Scientist: The target is a DUF2383 domain-containing protein: MTNKTLQYLIYNRLYSASMYELLATQAPTKILQIQMKLYQEETLNNVSYLDRYYQELNTSSYHPIVKEPVNQGSFKKNIHWMLEYEGSSTKIFCSESFNANNDEQIKNLTSYISSIIDQRNTKLTNIYLNILDEEIANK

The starting minibinder is: MTRRQRRMKRLAAQVLLEIHQFGRNNQEEARANGLDAPVARALEAADRPRGDLMDVLAEEFPGDPEVQAAFRFVLQ

A model of the two together, with the target as the first chain:
Amino acid sequence: MTNKTLQYLIYNRLYSASMYELLATQAPTKILQIQMKLYQEETLNNVSYLDRYYQELNTSSYHPIVKEPVNQGSFKKNIHWMLEYEGSSTKIFCSESFNANNDEQIKNLTSYISSIIDQRNTKLTNIYLNILDEEIANK
Amino acid sequence: MTRRQRRMKRLAAQVLLEIHQFGRNNQEEARANGLDAPVARALEAADRPRGDLMDVLAEEFPGDPEVQAAFRFVLQ
């Protein structure tokens, strides 16, 4: 895995964490707020694993300036955007794991992170469906 | 119980399970990679939201058997 690719993976997870922070500020219920904060913390934990691996290769951490998350206007719209973002992220981490044949540490780590994101996508989908179902019930 | 209340209870129980599994999953992965500090942070980060969520559930669904079962599971 190249340093450029690893930097992108770290940035991708940091941007995801910033999106969960935004989602937490917009969450319509306390339960959803707690859930978004949990996803933020889980994502930041994954960054720590990636940064540890980066430090082993480069002797220093990678601390990019992360763009401010793009607010789509509402919790519902941002959840929908996040489904697409995390869905793409699952594929990227899976692909990098498949290509990491000569380093079992990063192969296992990227596979693990892909699995975490994929499981979360199921939860985000359920959140989105519950929002839609509530809207139908309230018309 | 309303449809909204049932959904809220189901989501909250699911989030309690996610909080419980967060620390456990990171502990297993950290051991496989020789990393203990991320596990400690994950466990500390889970304690506050777990307590907050249990308080919400106890307030909204006092004495609910399903909620009590979820509490027992996550406190094991």

Colleague: All structures and binding effects here are computed, not measured.

Scientist: Binder Arg3, in the first helix, has no steady target contact. Is the R3Q mutant a weaker or stronger partner?

Colleague: Weaker, the predictions suggest. No reliable bound structure emerges, and the contacts don't explain the loss.

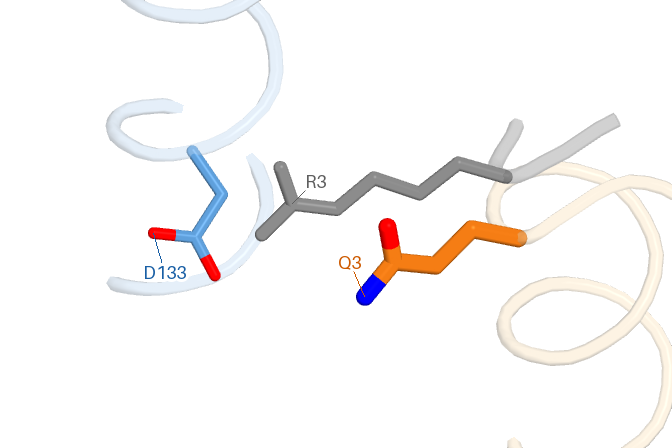
R3Q near target Asp133, with the old side chain gray, the new one orange and the target blue. Each close-up shows one of several predicted models, with close polar atoms joined by dashes; the text counts only contacts that most of the models share.

Scientist: Nearby, binder Arg7 rests against target Asn130 and Glu134. What would you anticipate from R7Y?

Colleague: A predicted decline, with the binder's placement uncertain. Tyrosine may suit this acidic neighbourhood less than a positive charge does.

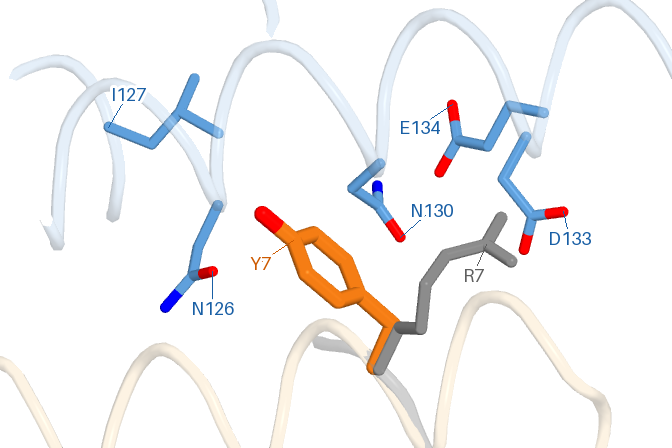
R7Y beside target Asn130, Asp133 and Glu134.

Scientist: Back at binder Arg3, with no lasting partner, is R3H favourable?

Colleague: No, it is modelled as unfavourable, without a dependable pose. Histidine, like glutamine, is mostly uncharged, so both might sacrifice long-range attraction.

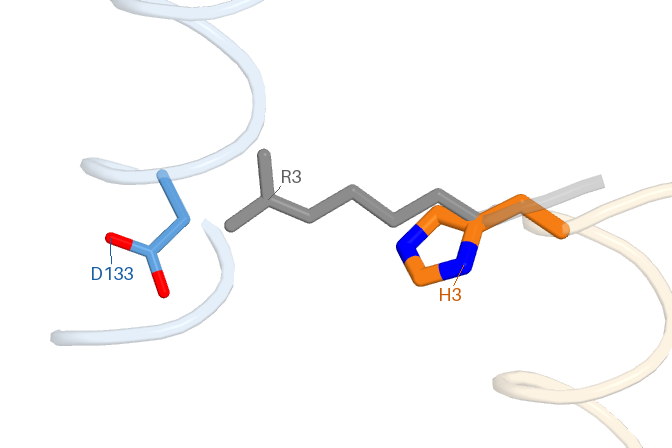
R3H near target Asp133.

Scientist: Binder Phe22 lies against target Leu38, Glu41 and Glu42, and binder Glu29 against target Tyr49 and Tyr112. Does F22H/E29V strengthen binding?

Colleague: No, predicted binding gets far weaker, and the complex is unresolved. A smaller, more polar ring or the lost glutamate could be responsible.

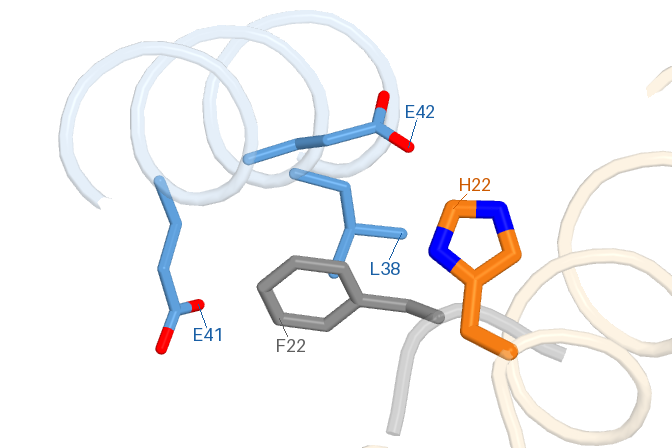
F22H among target Leu38, Glu41 and Glu42.

Scientist: What happens with F22W/E29D at those same contacts?

Colleague: Computed binding deteriorates sharply, leaving no trustworthy pose. Tryptophan may be too bulky, though this pair doesn't isolate it.

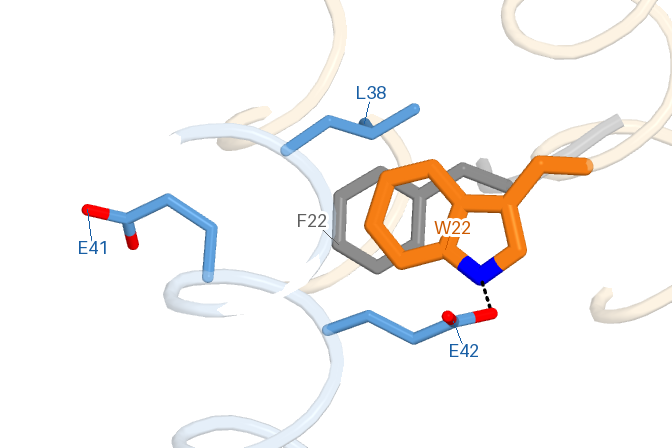
F22W among target Leu38, Glu41 and Glu42.

Scientist: In the second helix, binder Ala45 touches target Glu41. Is A45S weaker or stronger?

Colleague: Weaker, by prediction, with no clear placement. Serine favours helices less than alanine, which may matter here.

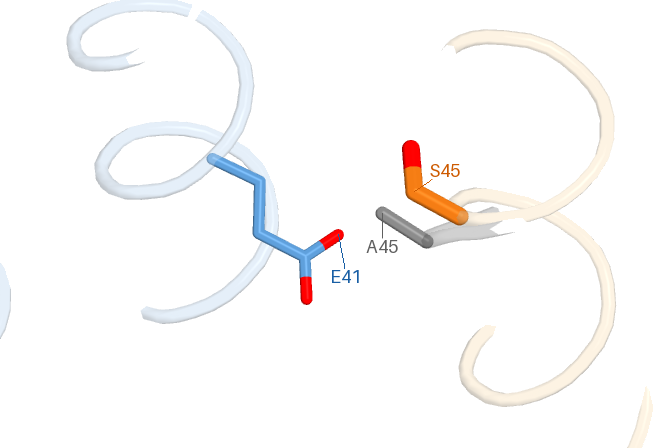
A45S beside target Glu41.

Scientist: Binder Ile19 meets target Leu38, while binder Ala30 grazes target Tyr49. What would you expect from I19M/A30Y?

Colleague: A large predicted decline. The geometry is uncertain, but methionine might fit less snugly, or tyrosine might crowd the interface.

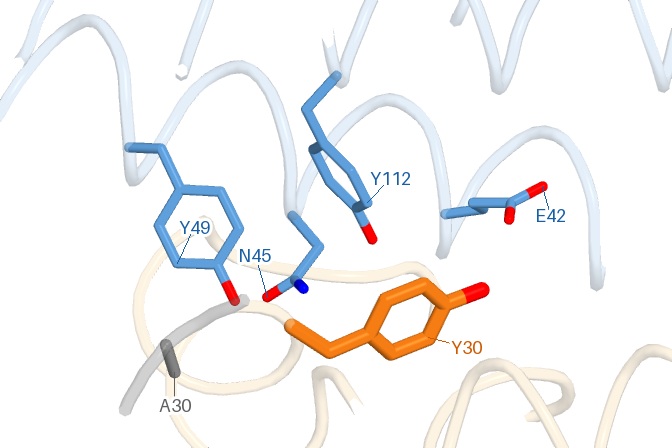
A30Y laid onto the earlier pose, near target Asn45, Tyr49 and Tyr112.

Scientist: Binder Pro38, early in the second helix, leans on target Tyr49. Is P38Y favourable?

Colleague: No, the model finds it strongly unfavourable and offers no convincing complex. Perhaps a large aromatic ring cannot fit where compact proline sits.

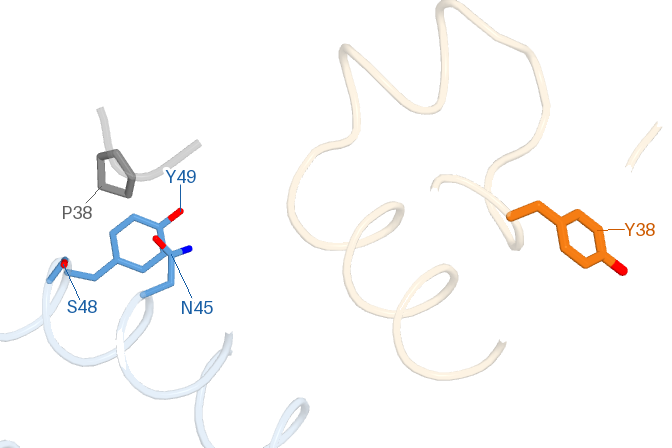
P38Y laid onto the earlier pose, near target Asn45, Ser48 and Tyr49.

Scientist: Binder Leu11 contacts target Ile31 and Leu32, and binder Phe22 covers target Leu38, Glu41 and Glu42. Does L11N/F22K strengthen binding?

Colleague: No, modelled binding is far weaker, with no settled pose. Making two hydrophobic side chains polar plausibly costs burial. The start remains the best design so far.

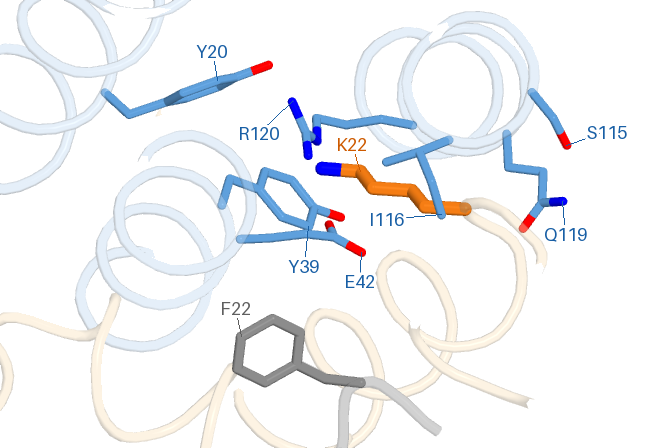
F22K laid onto the earlier pose, with target residues including Tyr39, Glu42 and Gln119.

Scientist: Binder Asn26 hydrogen-bonds to target Asn45 and Tyr49, and binder Leu53 presses against target Ile31 and Ile34. What happens with N26L/L53V?

Colleague: Predicted binding improves greatly, making this the best design so far. Leu26 only brushes target Asn45, while Val53 keeps both isoleucine contacts. Binder Met8 and Pro38 lose touch with target Ile31 and Tyr49, respectively. These contacts don't explain the gain. Leucine might stabilize the first helix, but neither replacement can be credited alone.

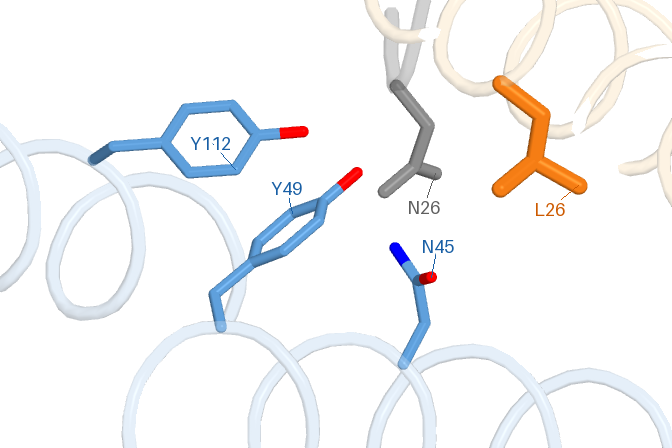
N26L near target Asn45, Tyr49 and Tyr112.

Scientist: In that design, binder Glu29 touches target Tyr49 and forms a salt bridge with target Arg52, while binder Val53 meets the two isoleucines. Is E29D/V53A weaker or stronger?

Colleague: Apparently neither, in the model, so it isn't kept. Asp29 retains both contacts and adds a hydrogen bond to Tyr49, whereas Ala53 scarcely reaches the isoleucines. Binder Ala12, Asp36 and Ala45 pick up target Ile31, Arg52 and Glu41, respectively. Gains and losses may cancel.

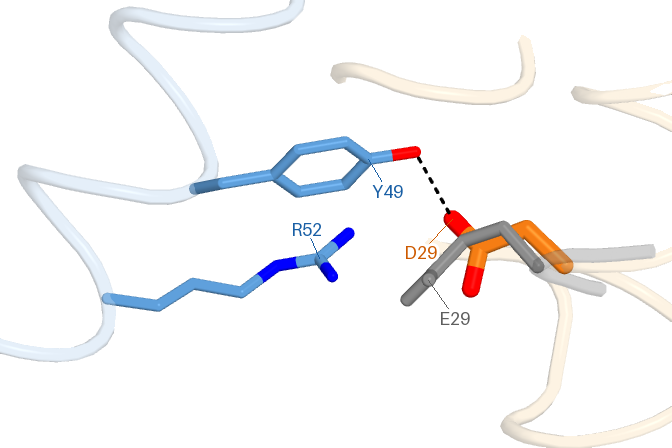
E29D beside target Tyr49 and Arg52.

Scientist: Binder Leu11 sits on target Ile31 and Leu32. Binder Glu18 hydrogen-bonds to target Gln35 and Tyr39 and lies against Lys123. What would you anticipate from L11I/E18W?

Colleague: A steep computed decline, with no credible arrangement. Tryptophan cannot accept hydrogen bonds as glutamate does, a plausible cause, although isoleucine's different branching could contribute.

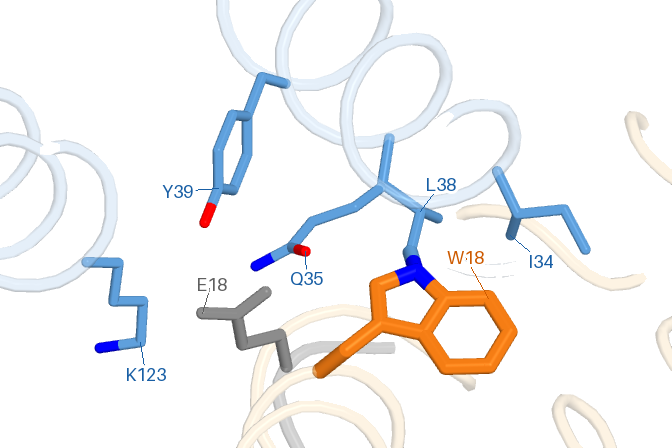
E18W near target Gln35, Tyr39 and Lys123.

Scientist: Binder Pro49, in the second helix, only skims target Ile34. Is P49L favourable?

Colleague: Yes, highly favourable in the predictions. Leu49 nestles against target Ile34, Lys37 and Leu38, probably covering nonpolar surface that proline leaves open, and it may also steady the helix. Binder Ala12, Asp36 and Pro38 gain contacts with target Ile31, Arg52 and Ser48, respectively, while binder Val53 leaves Ile31. P49L joins N26L/L53V in the best design so far.

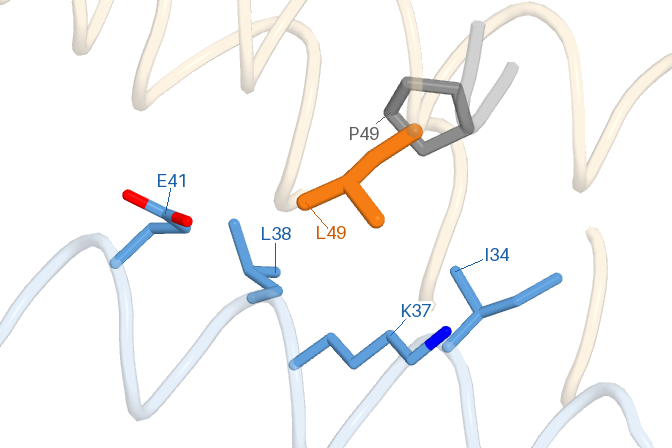
P49L among target Ile34, Lys37, Leu38 and Glu41.

Scientist: Binder Arg3 now forms a salt bridge with target Asp133, and binder Gln14 touches target Lys123. Does R3Y/Q14D strengthen binding?

Colleague: No, predicted binding stays about the same, and the pair is left out. Tyr3 hardly reaches Asp133, Asp14 has no steady partner, and binder Leu11 loses its contacts. A new salt bridge from binder Arg4 to target Glu134 may compensate.

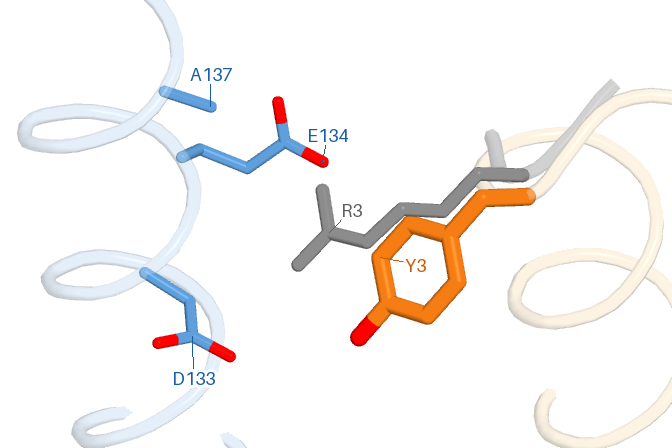
R3Y near target Asp133, Glu134 and Ala137.

Scientist: Binder Glu18 still hydrogen-bonds to target Tyr39 and rests against Lys123. What happens with E18L alone?

Colleague: Modelled binding deteriorates greatly. Leu18 finds no stable contact, the binder shifts, and its Arg3 loses the bridge to target Asp133. Together with the tryptophan mutant, this suggests the site needs a polar hydrogen-bond acceptor.

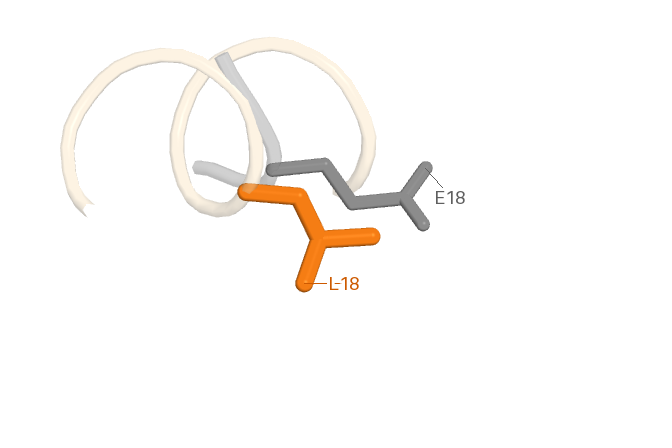
E18L with the old binder laid onto the new pose, and no target residue close enough to draw.

Scientist: Binder Gln14 meets target Lys123, and binder Glu29 meets target Tyr49 and Arg52. Is Q14E/E29D weaker or stronger?

Colleague: Neither, by computation, so it isn't carried forward. Glu14 just grazes Lys123, Asp29 keeps both partners and again hydrogen-bonds to Tyr49, and binder Arg4 pairs with target Glu134. Either acid seems adequate at position 29.

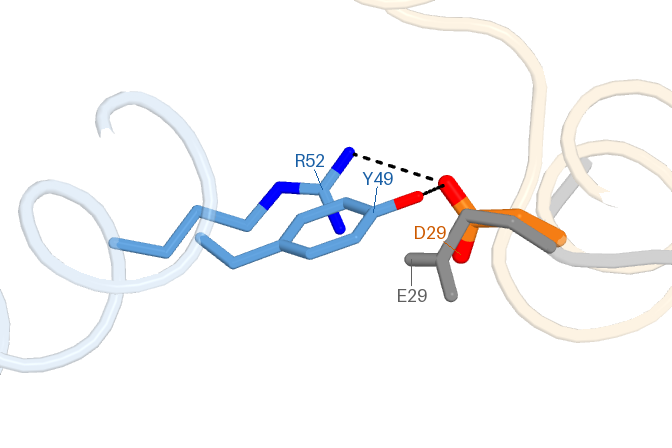
E29D beside target Tyr49 and Arg52.

Scientist: Binder Leu11 lies against target Ile31 and Leu32. What would you expect from L11R?

Colleague: Essentially no predicted change, so leucine stays. Arginine keeps both contacts, reaches target Ile127 and hydrogen-bonds to target Gln35 and Asn126. Its long hydrocarbon stem probably stands in for leucine, while the new bonds may only repay the cost of shedding water.

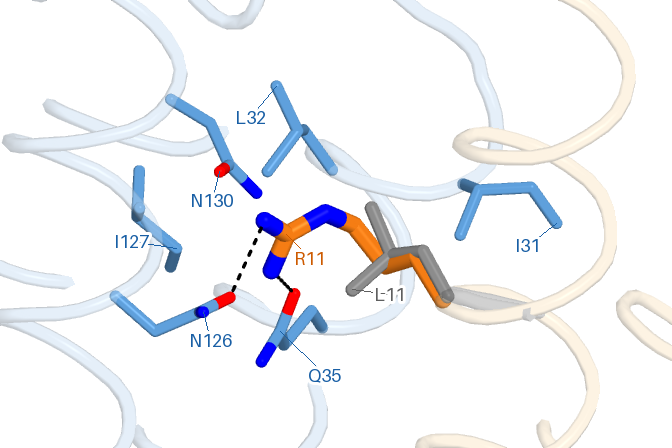
L11R among target Ile31, Leu32, Gln35, Asn126 and Ile127.

Scientist: Binder Arg7 now forms a salt bridge with target Asp133. Is R7E favourable?

Colleague: It is predicted to be neutral and isn't kept. Glu7 sits near the like charge of target Glu134, and binder Arg3 loses its bridge too, so the contacts don't explain the tolerance. Perhaps this design depends less on that patch than the start, where R7Y hurts.

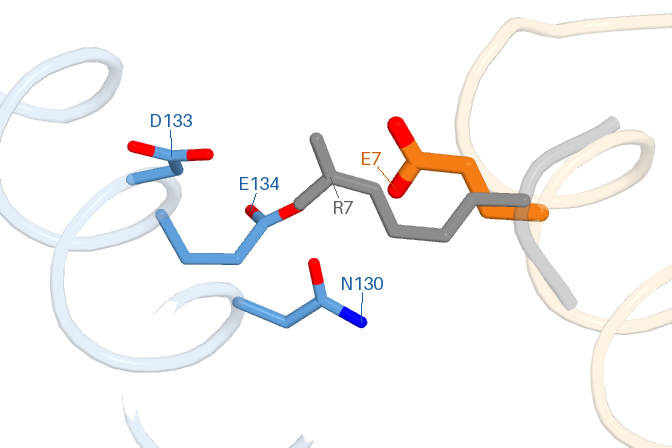
R7E near target Asn130, Asp133 and Glu134.

Scientist: Which design is best overall?

Colleague: The N26L/P49L/L53V mutant, predicted to bind far better than the start, with a confidently modelled interface: MTRRQRRMKRLAAQVLLEIHQFGRNLQEEARANGLDAPVARALEAADRLRGDVMDVLAEEFPGDPEVQAAFRFVLQ

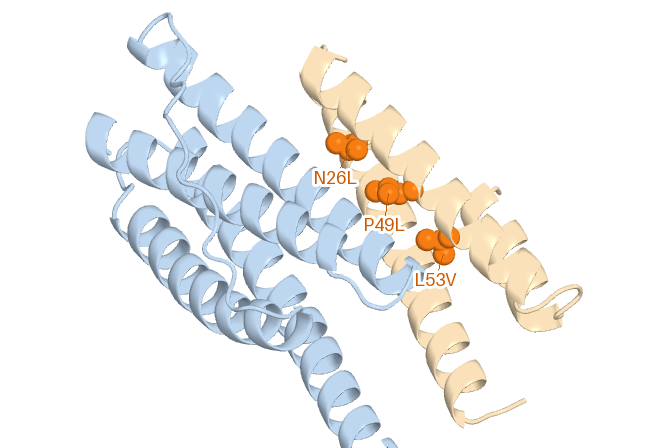
The final complex, with the target pale blue, the binder pale orange and the N26L/P49L/L53V side chains as orange spheres.

Scientist: What does this target want from a binder?

Colleague: The predictions favour nonpolar cover over target Ile31, Leu32, Ile34 and Leu38, supplied by binder Leu11, Ile19, Phe22, Leu49 and Val53. Leucine at 49 is the clearest single gain, while Leu26 and Val53 are supported only as a pair. Position 11 also accepts arginine.

Around that core, they favour binder Glu18 hydrogen-bonding to target Tyr39, an acid at binder position 29 facing target Tyr49 and Arg52, and the compact binder residues Pro38 and Ala45. Binder arginines 3 and 7, near target Asp133, help the starting design but appear dispensable in the final one.

On the binder, they argue against a hydrophobic residue at 18, tyrosine at 38 and serine at 45. Replacing Phe22 also looks risky, though every mutant there carries a second replacement.